How does an antibody grip a surface built mostly from β-strands, where greasy side chains, charges and polar backbone groups sit side by side? Covering the greasy parts pays, but each polar group that loses its water needs a new partner. That is the problem posed by this site on a PepSY domain-containing protein from Methanothrix.

Target: MDAKGAAMAAKKYFQDTKSIIKFIFETISVKRDGDNWEVICLVQDLFEDAGKEFKVIVDSEGAILDVERLSQIPC

Starting antibody Fv: VH: QVQLVQSGAEVKKPGASVKVSCKASGYTDYFQLMHWVRQAPGQGLEWMGYITIIDDAAKYNEKFKGKATMTSDTSASTAYMELSSLRSDDTAVYYCARLPQHSHDGAYWGQGTTVTVSS VL: DIVMTQSPSTLSASVGDRVTITCKASQSISSYLAWYQQKPGKAPKLLISDASKLQSGVPSRFSGSGSGTEFTLTISSLQPDDFATYFCQQYYSLLTTFGQGTKLEIK

Backbone model:
Amino acid sequence: MDAKGAAMAAKKYFQDTKSIIKFIFETISVKRDGDNWEVICLVQDLFEDAGKEFKVIVDSEGAILDVERLSQIPC
Amino acid sequence: QVQLVQSGAEVKKPGASVKVSCKASGYTDYFQLMHWVRQAPGQGLEWMGYITIIDDAAKYNEKFKGKATMTSDTSASTAYMELSSLRSDDTAVYYCARLPQHSHDGAYWGQGTTVTVSS
Amino acid sequence: DIVMTQSPSTLSASVGDRVTITCKASQSISSYLAWYQQKPGKAPKLLISDASKLQSGVPSRFSGSGSGTEFTLTISSLQPDDFATYFCQQYYSLLTTFGQGTKLEIK
Repeated sequence: MDAKGAAMAAKKYFQDTKSIIKFIFETISVKRDGDNWEVICLVQDLFEDAGKEFKVIVDSEGAILDVERLSQIPC
Repeated sequence: QVQLVQSGAEVKKPGASVKVSCKASGYTDYFQLMHWVRQAPGQGLEWMGYITIIDDAAKYNEKFKGKATMTSDTSASTAYMELSSLRSDDTAVYYCARLPQHSHDGAYWGQGTTVTVSS
Repeated sequence: DIVMTQSPSTLSASVGDRVTITCKASQSISSYLAWYQQKPGKAPKLLISDASKLQSGVPSRFSGSGSGTEFTLTISSLQPDDFATYFCQQYYSLLTTFGQGTKLEIK
């Protein structure tokens, strides 16, 4: 799995937990974390002027190991 | 270590366009937000927008919508900014930069690209 | 937009002086404030992030403080290398903005 694959896995996690028409997803960074990937992303619900920042840990197979809410970022 | 290398200086006539490149190399994380910042002669720093390189998706300072177009080539780790319908007041140094973010406090700046627009 | 206002616009000082530059935000930005040094013909150099976190390789005579709407950059004992223009930047919003700059000149 590469950095783009990890970012897509994180996005899919939010798609599966929200309606796809209800949010905007932005990849902030993707970083190796041992055998895993750390994805920092912004998830903004439609009609909101701020996004929620998350840290998502993705394993080498695309499974989501952890999701941590970090901060809220005005957009 | 992260390096941002920009394309060389450009001299253009009013009405022309210019495309500046910014190649990222040597980073230990796959940082995705590339900001563009301009500095007119003797002036301060003015944020133009950012592009998320992996998504080829841009967000613009309202002032530069219609003037600037930001794109990326993820496979080349390169961001681009095109300026259209150039005017003499577009004369400036244009920087690409990785700037501090809520979860990341480092910064890396390209060397700058001087764009001169003169008749 | 979050407006960042620096003061003073120009500061004249001598080697060895203690100098302070202020940056005020039009709304609270928590501690998401960076300070940059820029010399002519060069890109800005990050000095301080998170209002007070000194970056690696930056001399300890530089310090930052503040939170919310008011922030300061202090140089405890000015050196010849410190004559430059200084900018603050808020990164509380993804729509980041810079202060107008403070030119630090030799007296």

The structures and binding outcomes here are all predictions, with no experimental measurements behind them. Binder residues are marked HC (heavy chain) or LC (light chain), and unmarked residues are the target's. Numbering runs sequentially along each chain.

## Round 1: HC Y50S/H102N

HC Tyr50 hydrogen-bonds to the target's Glu26, while HC His102 bonds to Ser71 and rests against Ile73. What is the verdict on HC Y50S/H102N: tighter, looser or the same?

Result: Looser, by prediction. The variant cannot be placed reliably. The shorter side chains may fall short of their partners, but their effects cannot be separated.

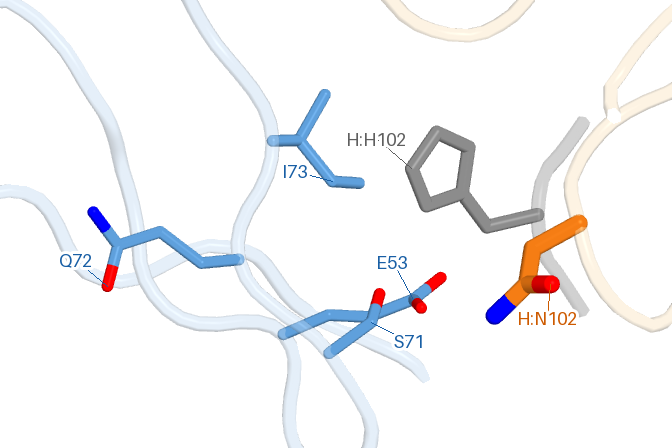
HC H102N overlaid on the starting pose, with the old side chain gray, the new one orange, and target Glu53, Ser71 and Ile73 blue. The close-ups each come from a single predicted structure, whose polar contacts are dashed; the description keeps to bonds found in a majority of the models.

## Round 2: HC K59V

HC Lys59 hydrogen-bonds to the backbone of Cys75. Does HC K59V leave the target more firmly bound?

Result: No, less firmly in the model. No dependable pose emerges. Valine's short hydrocarbon side chain cannot donate that bond, which probably explains the loss.

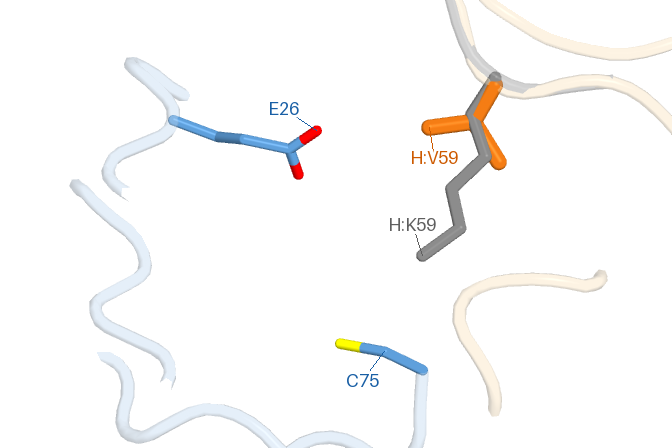
HC K59V overlaid on the starting pose, near target Glu26 and Cys75.

## Round 3: HC Y30D/H102P

HC Tyr30 lies against Ala3 and Trp37, and HC His102 meets Ser71 and Ile73. Would HC Y30D/H102P be expected to raise or lower binding?

Result: Lower it, most likely. The new contacts are uncertain. Proline lacks histidine's polar ring and constrains the backbone, though either swap could be responsible.

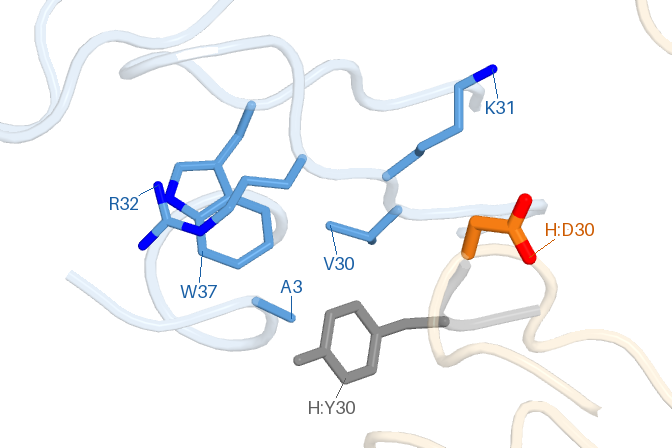
HC Y30D with target Ala3, Lys31 and Trp37.

## Round 4: HC L33D

HC Leu33 sits against Ile28, on a target strand. How does HC L33D affect affinity?

Result: Predicted affinity decreases. The complex has no clear arrangement, but burying a carboxylate against isoleucine would plausibly cost hydration and return little.

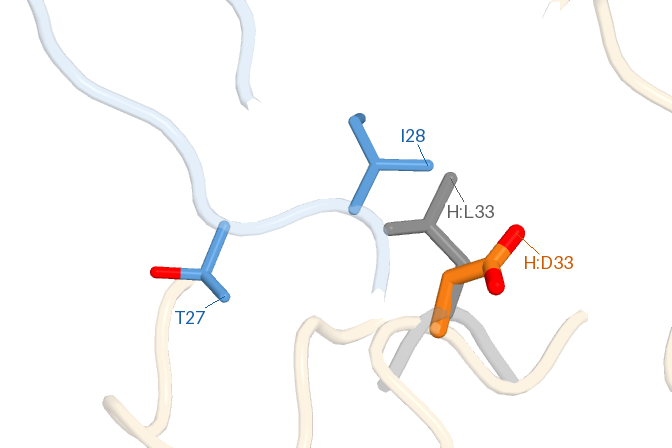
HC L33D overlaid on the starting pose, beside target Thr27 and Ile28.

## Round 5: HC T52S

HC Thr52, in CDR-H2, only grazes Thr27. What happens to binding in the HC T52S variant?

Result: It is predicted to go up, and this becomes the current lead. HC Ser52 hydrogen-bonds to the Thr27 backbone. HC Lys59 gains a salt bridge with Glu26, HC Ile54 reaches Ala3, and the contact with Lys31 passes from HC Asp29 to HC Tyr30. Shedding a methyl group may let the loop settle closer.

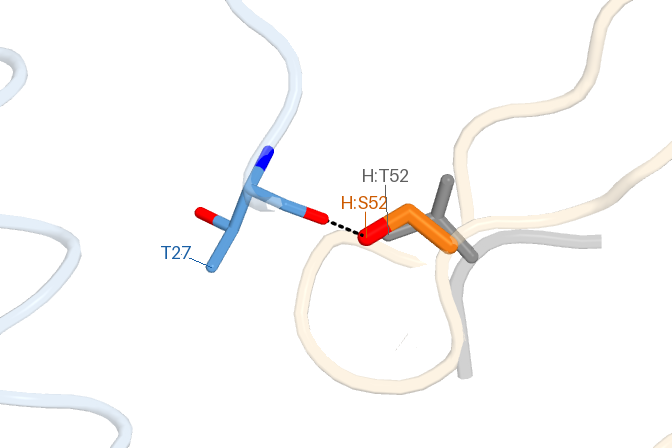
HC T52S beside target Thr27.

## Round 6: HC H102L

HC His102, in CDR-H3, still bonds to Ser71 and touches Ile73. Does HC H102L strengthen binding?

Result: No, computed binding gets far weaker. There is no trustworthy pose to inspect. Leucine could offer Ile73 a greasy surface but cannot bond to Ser71, suggesting that histidine's polarity or flat shape matters.

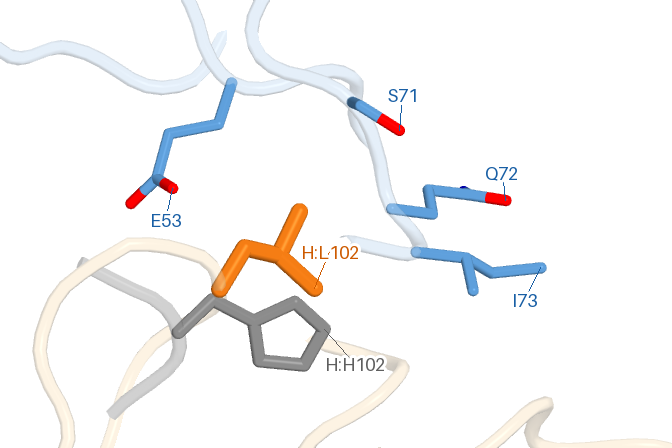
HC H102L with target Glu53, Ser71 and Ile73.

## Round 7: HC Q32I

HC Gln32 lies along Thr27, Ile28 and Ser29, pairing backbone to backbone with Ile28. Is binding tighter, looser or the same with HC Q32I?

Result: Far looser, the prediction says. The binder's placement is unresolved. Isoleucine has the same backbone groups, so its branching near the main chain may be what disturbs the fit.

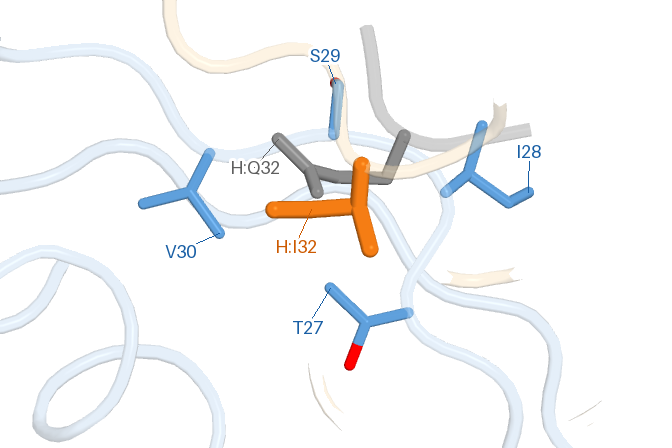
HC Q32I alongside target Thr27, Ile28 and Ser29.

## Round 8: LC L94D

LC Leu94, in CDR-L3, nestles against Leu42 and Ile73 and shares a backbone hydrogen bond with Pro74. Does LC L94D hold the target more firmly than the current lead does?

Result: No, far less firmly, as modelled. No convincing complex appears. A charged side chain is probably a poor companion for those hydrophobic neighbors.

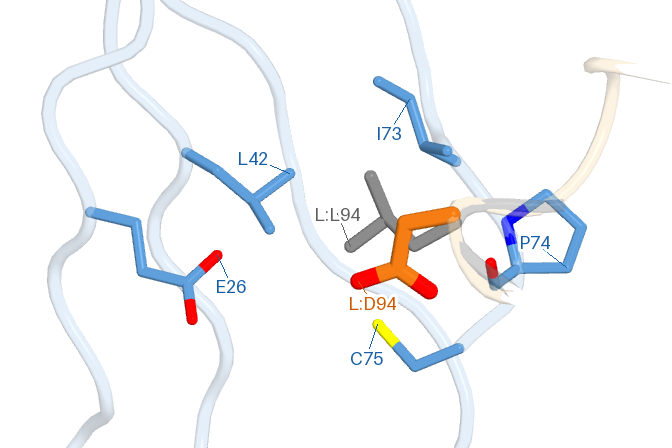
LC L94D overlaid on the earlier pose, near target Leu42, Ile73 and Pro74.

## Round 9: HC Y30D/F31Y

In CDR-H1, HC Tyr30 now pairs with the Val30 backbone and touches Lys31, while HC Phe31 just brushes Ile28 and Ser29. Should we expect HC Y30D/F31Y to raise or lower binding?

Result: Raise it, by a large predicted margin, so both swaps join the current lead. HC Tyr31 takes over the backbone bond to Val30 and contacts Ala3, while HC Asp30 stays against Lys31. New backbone bonds link HC Asp29 to Arg32 and HC Leu33 to Ile28, as HC Gln32 lets go of Thr27 and Ile28. The loop seems to shift by one residue and pair more fully with the strand, though neither swap can take sole credit.

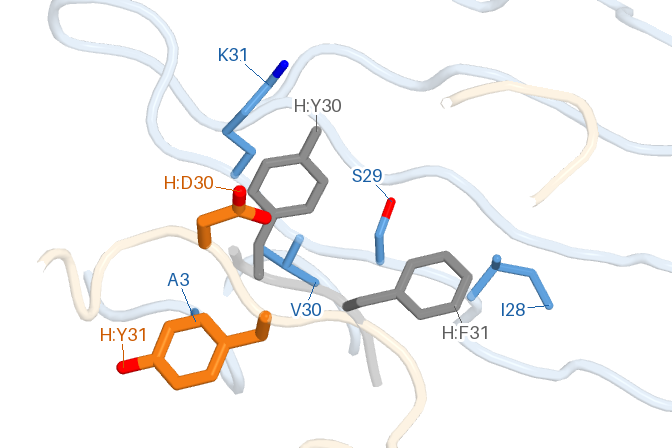
HC Y30D/F31Y with target Ala3, Ile28, Val30 and Lys31.

## Round 10: HC D55E

HC Asp55 touches Thr27 and hydrogen-bonds to its side chain and backbone. What is the effect of HC D55E on affinity?

Result: Computed affinity decreases. HC Glu55 keeps those contacts, but HC Ile54 loses Thr27, while LC Leu94 gains Ile28. The extra methylene may nudge the loop, although the contacts offer no clear explanation.

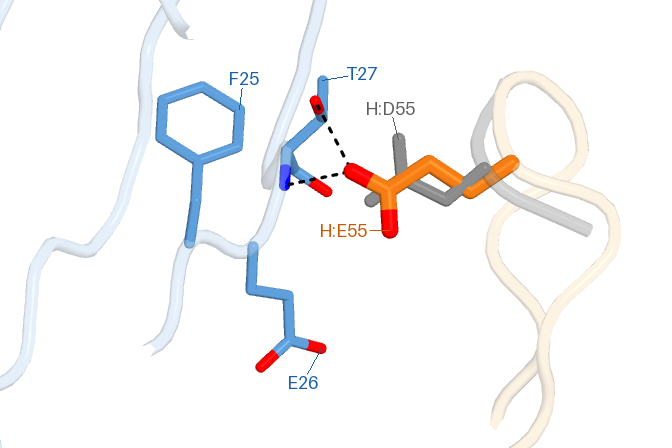
HC D55E near target Phe25, Glu26 and Thr27.

## Round 11: HC I54S

HC Ile54 spans Ala3 and Lys4 on the target's helix and Thr27 on its strand. What happens to binding with HC I54S?

Result: It is predicted to drop sharply. The pose is too uncertain to read, but small, polar serine probably cannot fill the space between helix and strand.

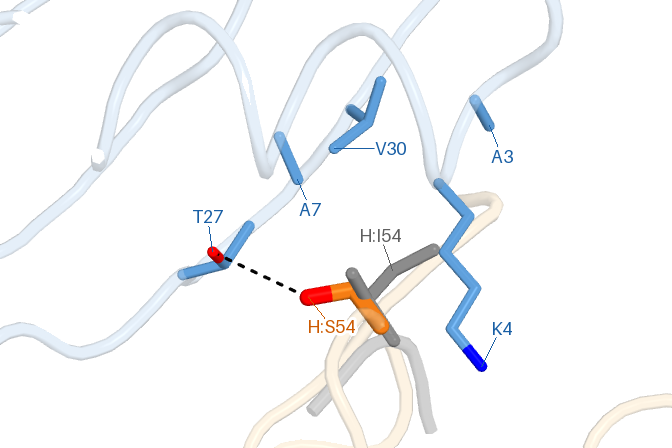
HC I54S with target Ala3, Lys4 and Thr27.

## Round 12: HC I53P

HC Ile53, in CDR-H2, makes no consistent contact with the target. Does HC I53P strengthen binding?

Result: Yes, it strengthens modelled binding and is carried forward. HC Pro53 only skims Lys4, but HC Asp56 gains a salt bridge to that lysine, while HC Leu33 loses its backbone bond to Ile28. Proline may help indirectly by holding the loop in a useful shape.

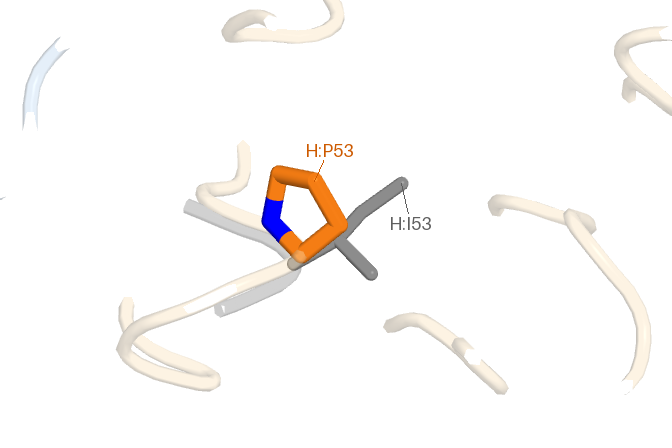
HC I53P, with no target residue close enough to be drawn.

## Round 13: HC S52H

In the current lead, HC Ser52 makes only glancing contact with Thr27. What is the call on HC S52H: tighter, looser or the same?

Result: Looser, as computed. HC His52 presses against Thr27 and Ile28 and bonds to the Ile28 backbone. However, HC Ile54 and HC Asp55 lose their packing against Thr27, and HC Asp55 loses its bond to that backbone. The ring seems to win contacts by crowding out its neighbors.

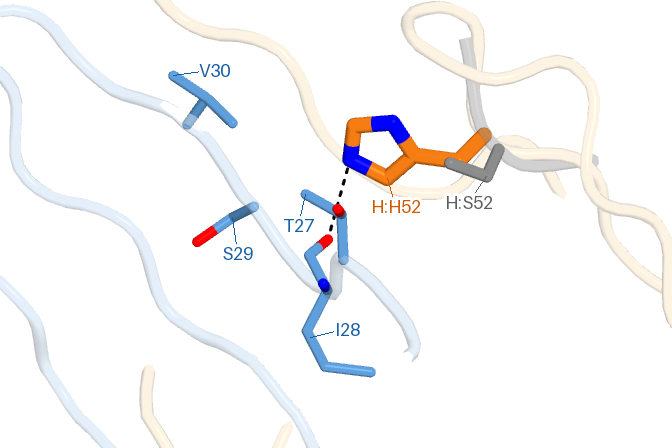
HC S52H beside target Thr27, Ile28 and Ser29.

## Round 14: HC Y50K/LC S93T

HC Tyr50 leans on Glu26 and hydrogen-bonds to it, and LC Ser93 bonds to the Pro74 backbone. Relative to the current lead, would HC Y50K/LC S93T raise or lower binding?

Result: Lower it greatly, by prediction. HC Lys50 forms a salt bridge with Glu26, and LC Thr93 touches Pro74 without the hydrogen bond. HC Leu33 and HC Ser52 regain bonds to the target's backbone, but HC Asp29 loses its backbone bond and packing with Arg32, and HC Asp56 its bridge to Lys4. The losses apparently outweigh the gains, and either swap may be the cause.

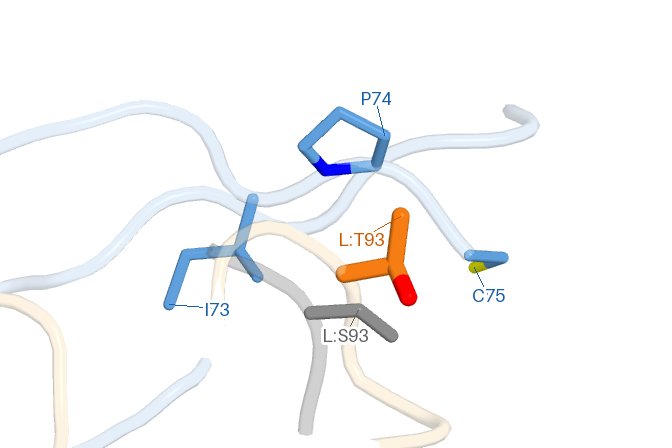
LC S93T with target Ile73, Pro74 and Cys75.

## Round 15: HC D29Q

HC Asp29 touches Trp37 and holds Arg32 through packing, a backbone bond and a salt bridge. How does HC D29Q affect affinity?

Result: Predicted affinity decreases. HC Gln29 keeps only Trp37. Elsewhere, HC Ile54 loses Val30, and HC Asp56 and HC Thr74 lose their links to Lys4. The negative charge probably helps anchor this end of CDR-H1.

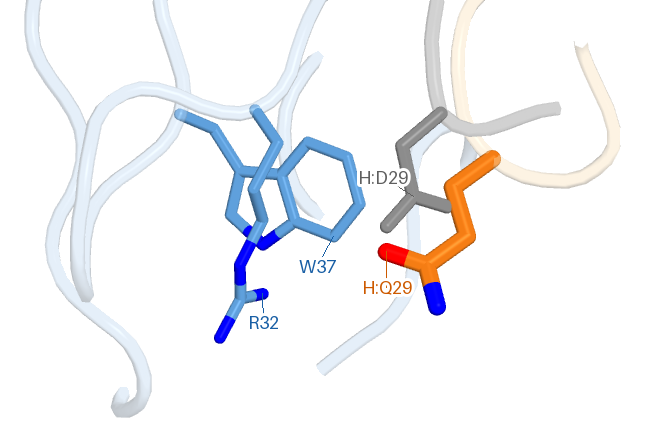
HC D29Q near target Arg32 and Trp37.

## What this target wants

The best design is the lead from round 12. It carries HC Y30D/F31Y/T52S/I53P and is predicted to bind far better than the start.

Final design: VH: QVQLVQSGAEVKKPGASVKVSCKASGYTDDYQLMHWVRQAPGQGLEWMGYISPIDDAAKYNEKFKGKATMTSDTSASTAYMELSSLRSDDTAVYYCARLPQHSHDGAYWGQGTTVTVSS VL: DIVMTQSPSTLSASVGDRVTITCKASQSISSYLAWYQQKPGKAPKLLISDASKLQSGVPSRFSGSGSGTEFTLTISSLQPDDFATYFCQQYYSLLTTFGQGTKLEIK

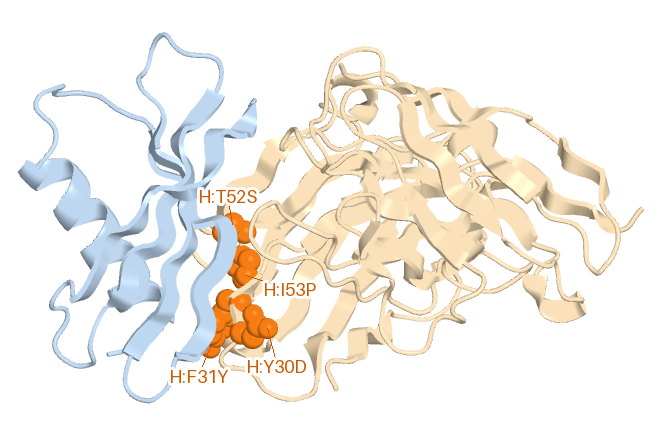
The final complex, with the target pale blue, the binder pale orange, and side chains that differ from the start as orange spheres.

The predictions favor a CDR-H1 that pairs with the target's backbone at Val30 and Arg32, as it does with HC Asp30 and HC Tyr31 together. They also favor hydrophobic side chains on hydrophobic patches: HC Leu33 on Ile28, HC Ile54 between helix and strand, and LC Leu94 against Leu42 and Ile73.

Around these, the modelled interface matches polar partners: HC Asp29 with Arg32, HC Asp56 with Lys4, HC Tyr50 and HC Lys59 with Glu26, HC Asp55 with Thr27, and HC His102 with Ser71. Among the variants tried, CDR-H2 does best with a small HC Ser52 and a rigid HC Pro53.

The predictions argue against charged or small polar residues at the hydrophobic anchors, extra bulk at HC positions 52 and 55, neutralizing HC Asp29, and trading HC Gln32 or HC His102 for a branched hydrocarbon. Judge each new contact alongside what its neighbors give up.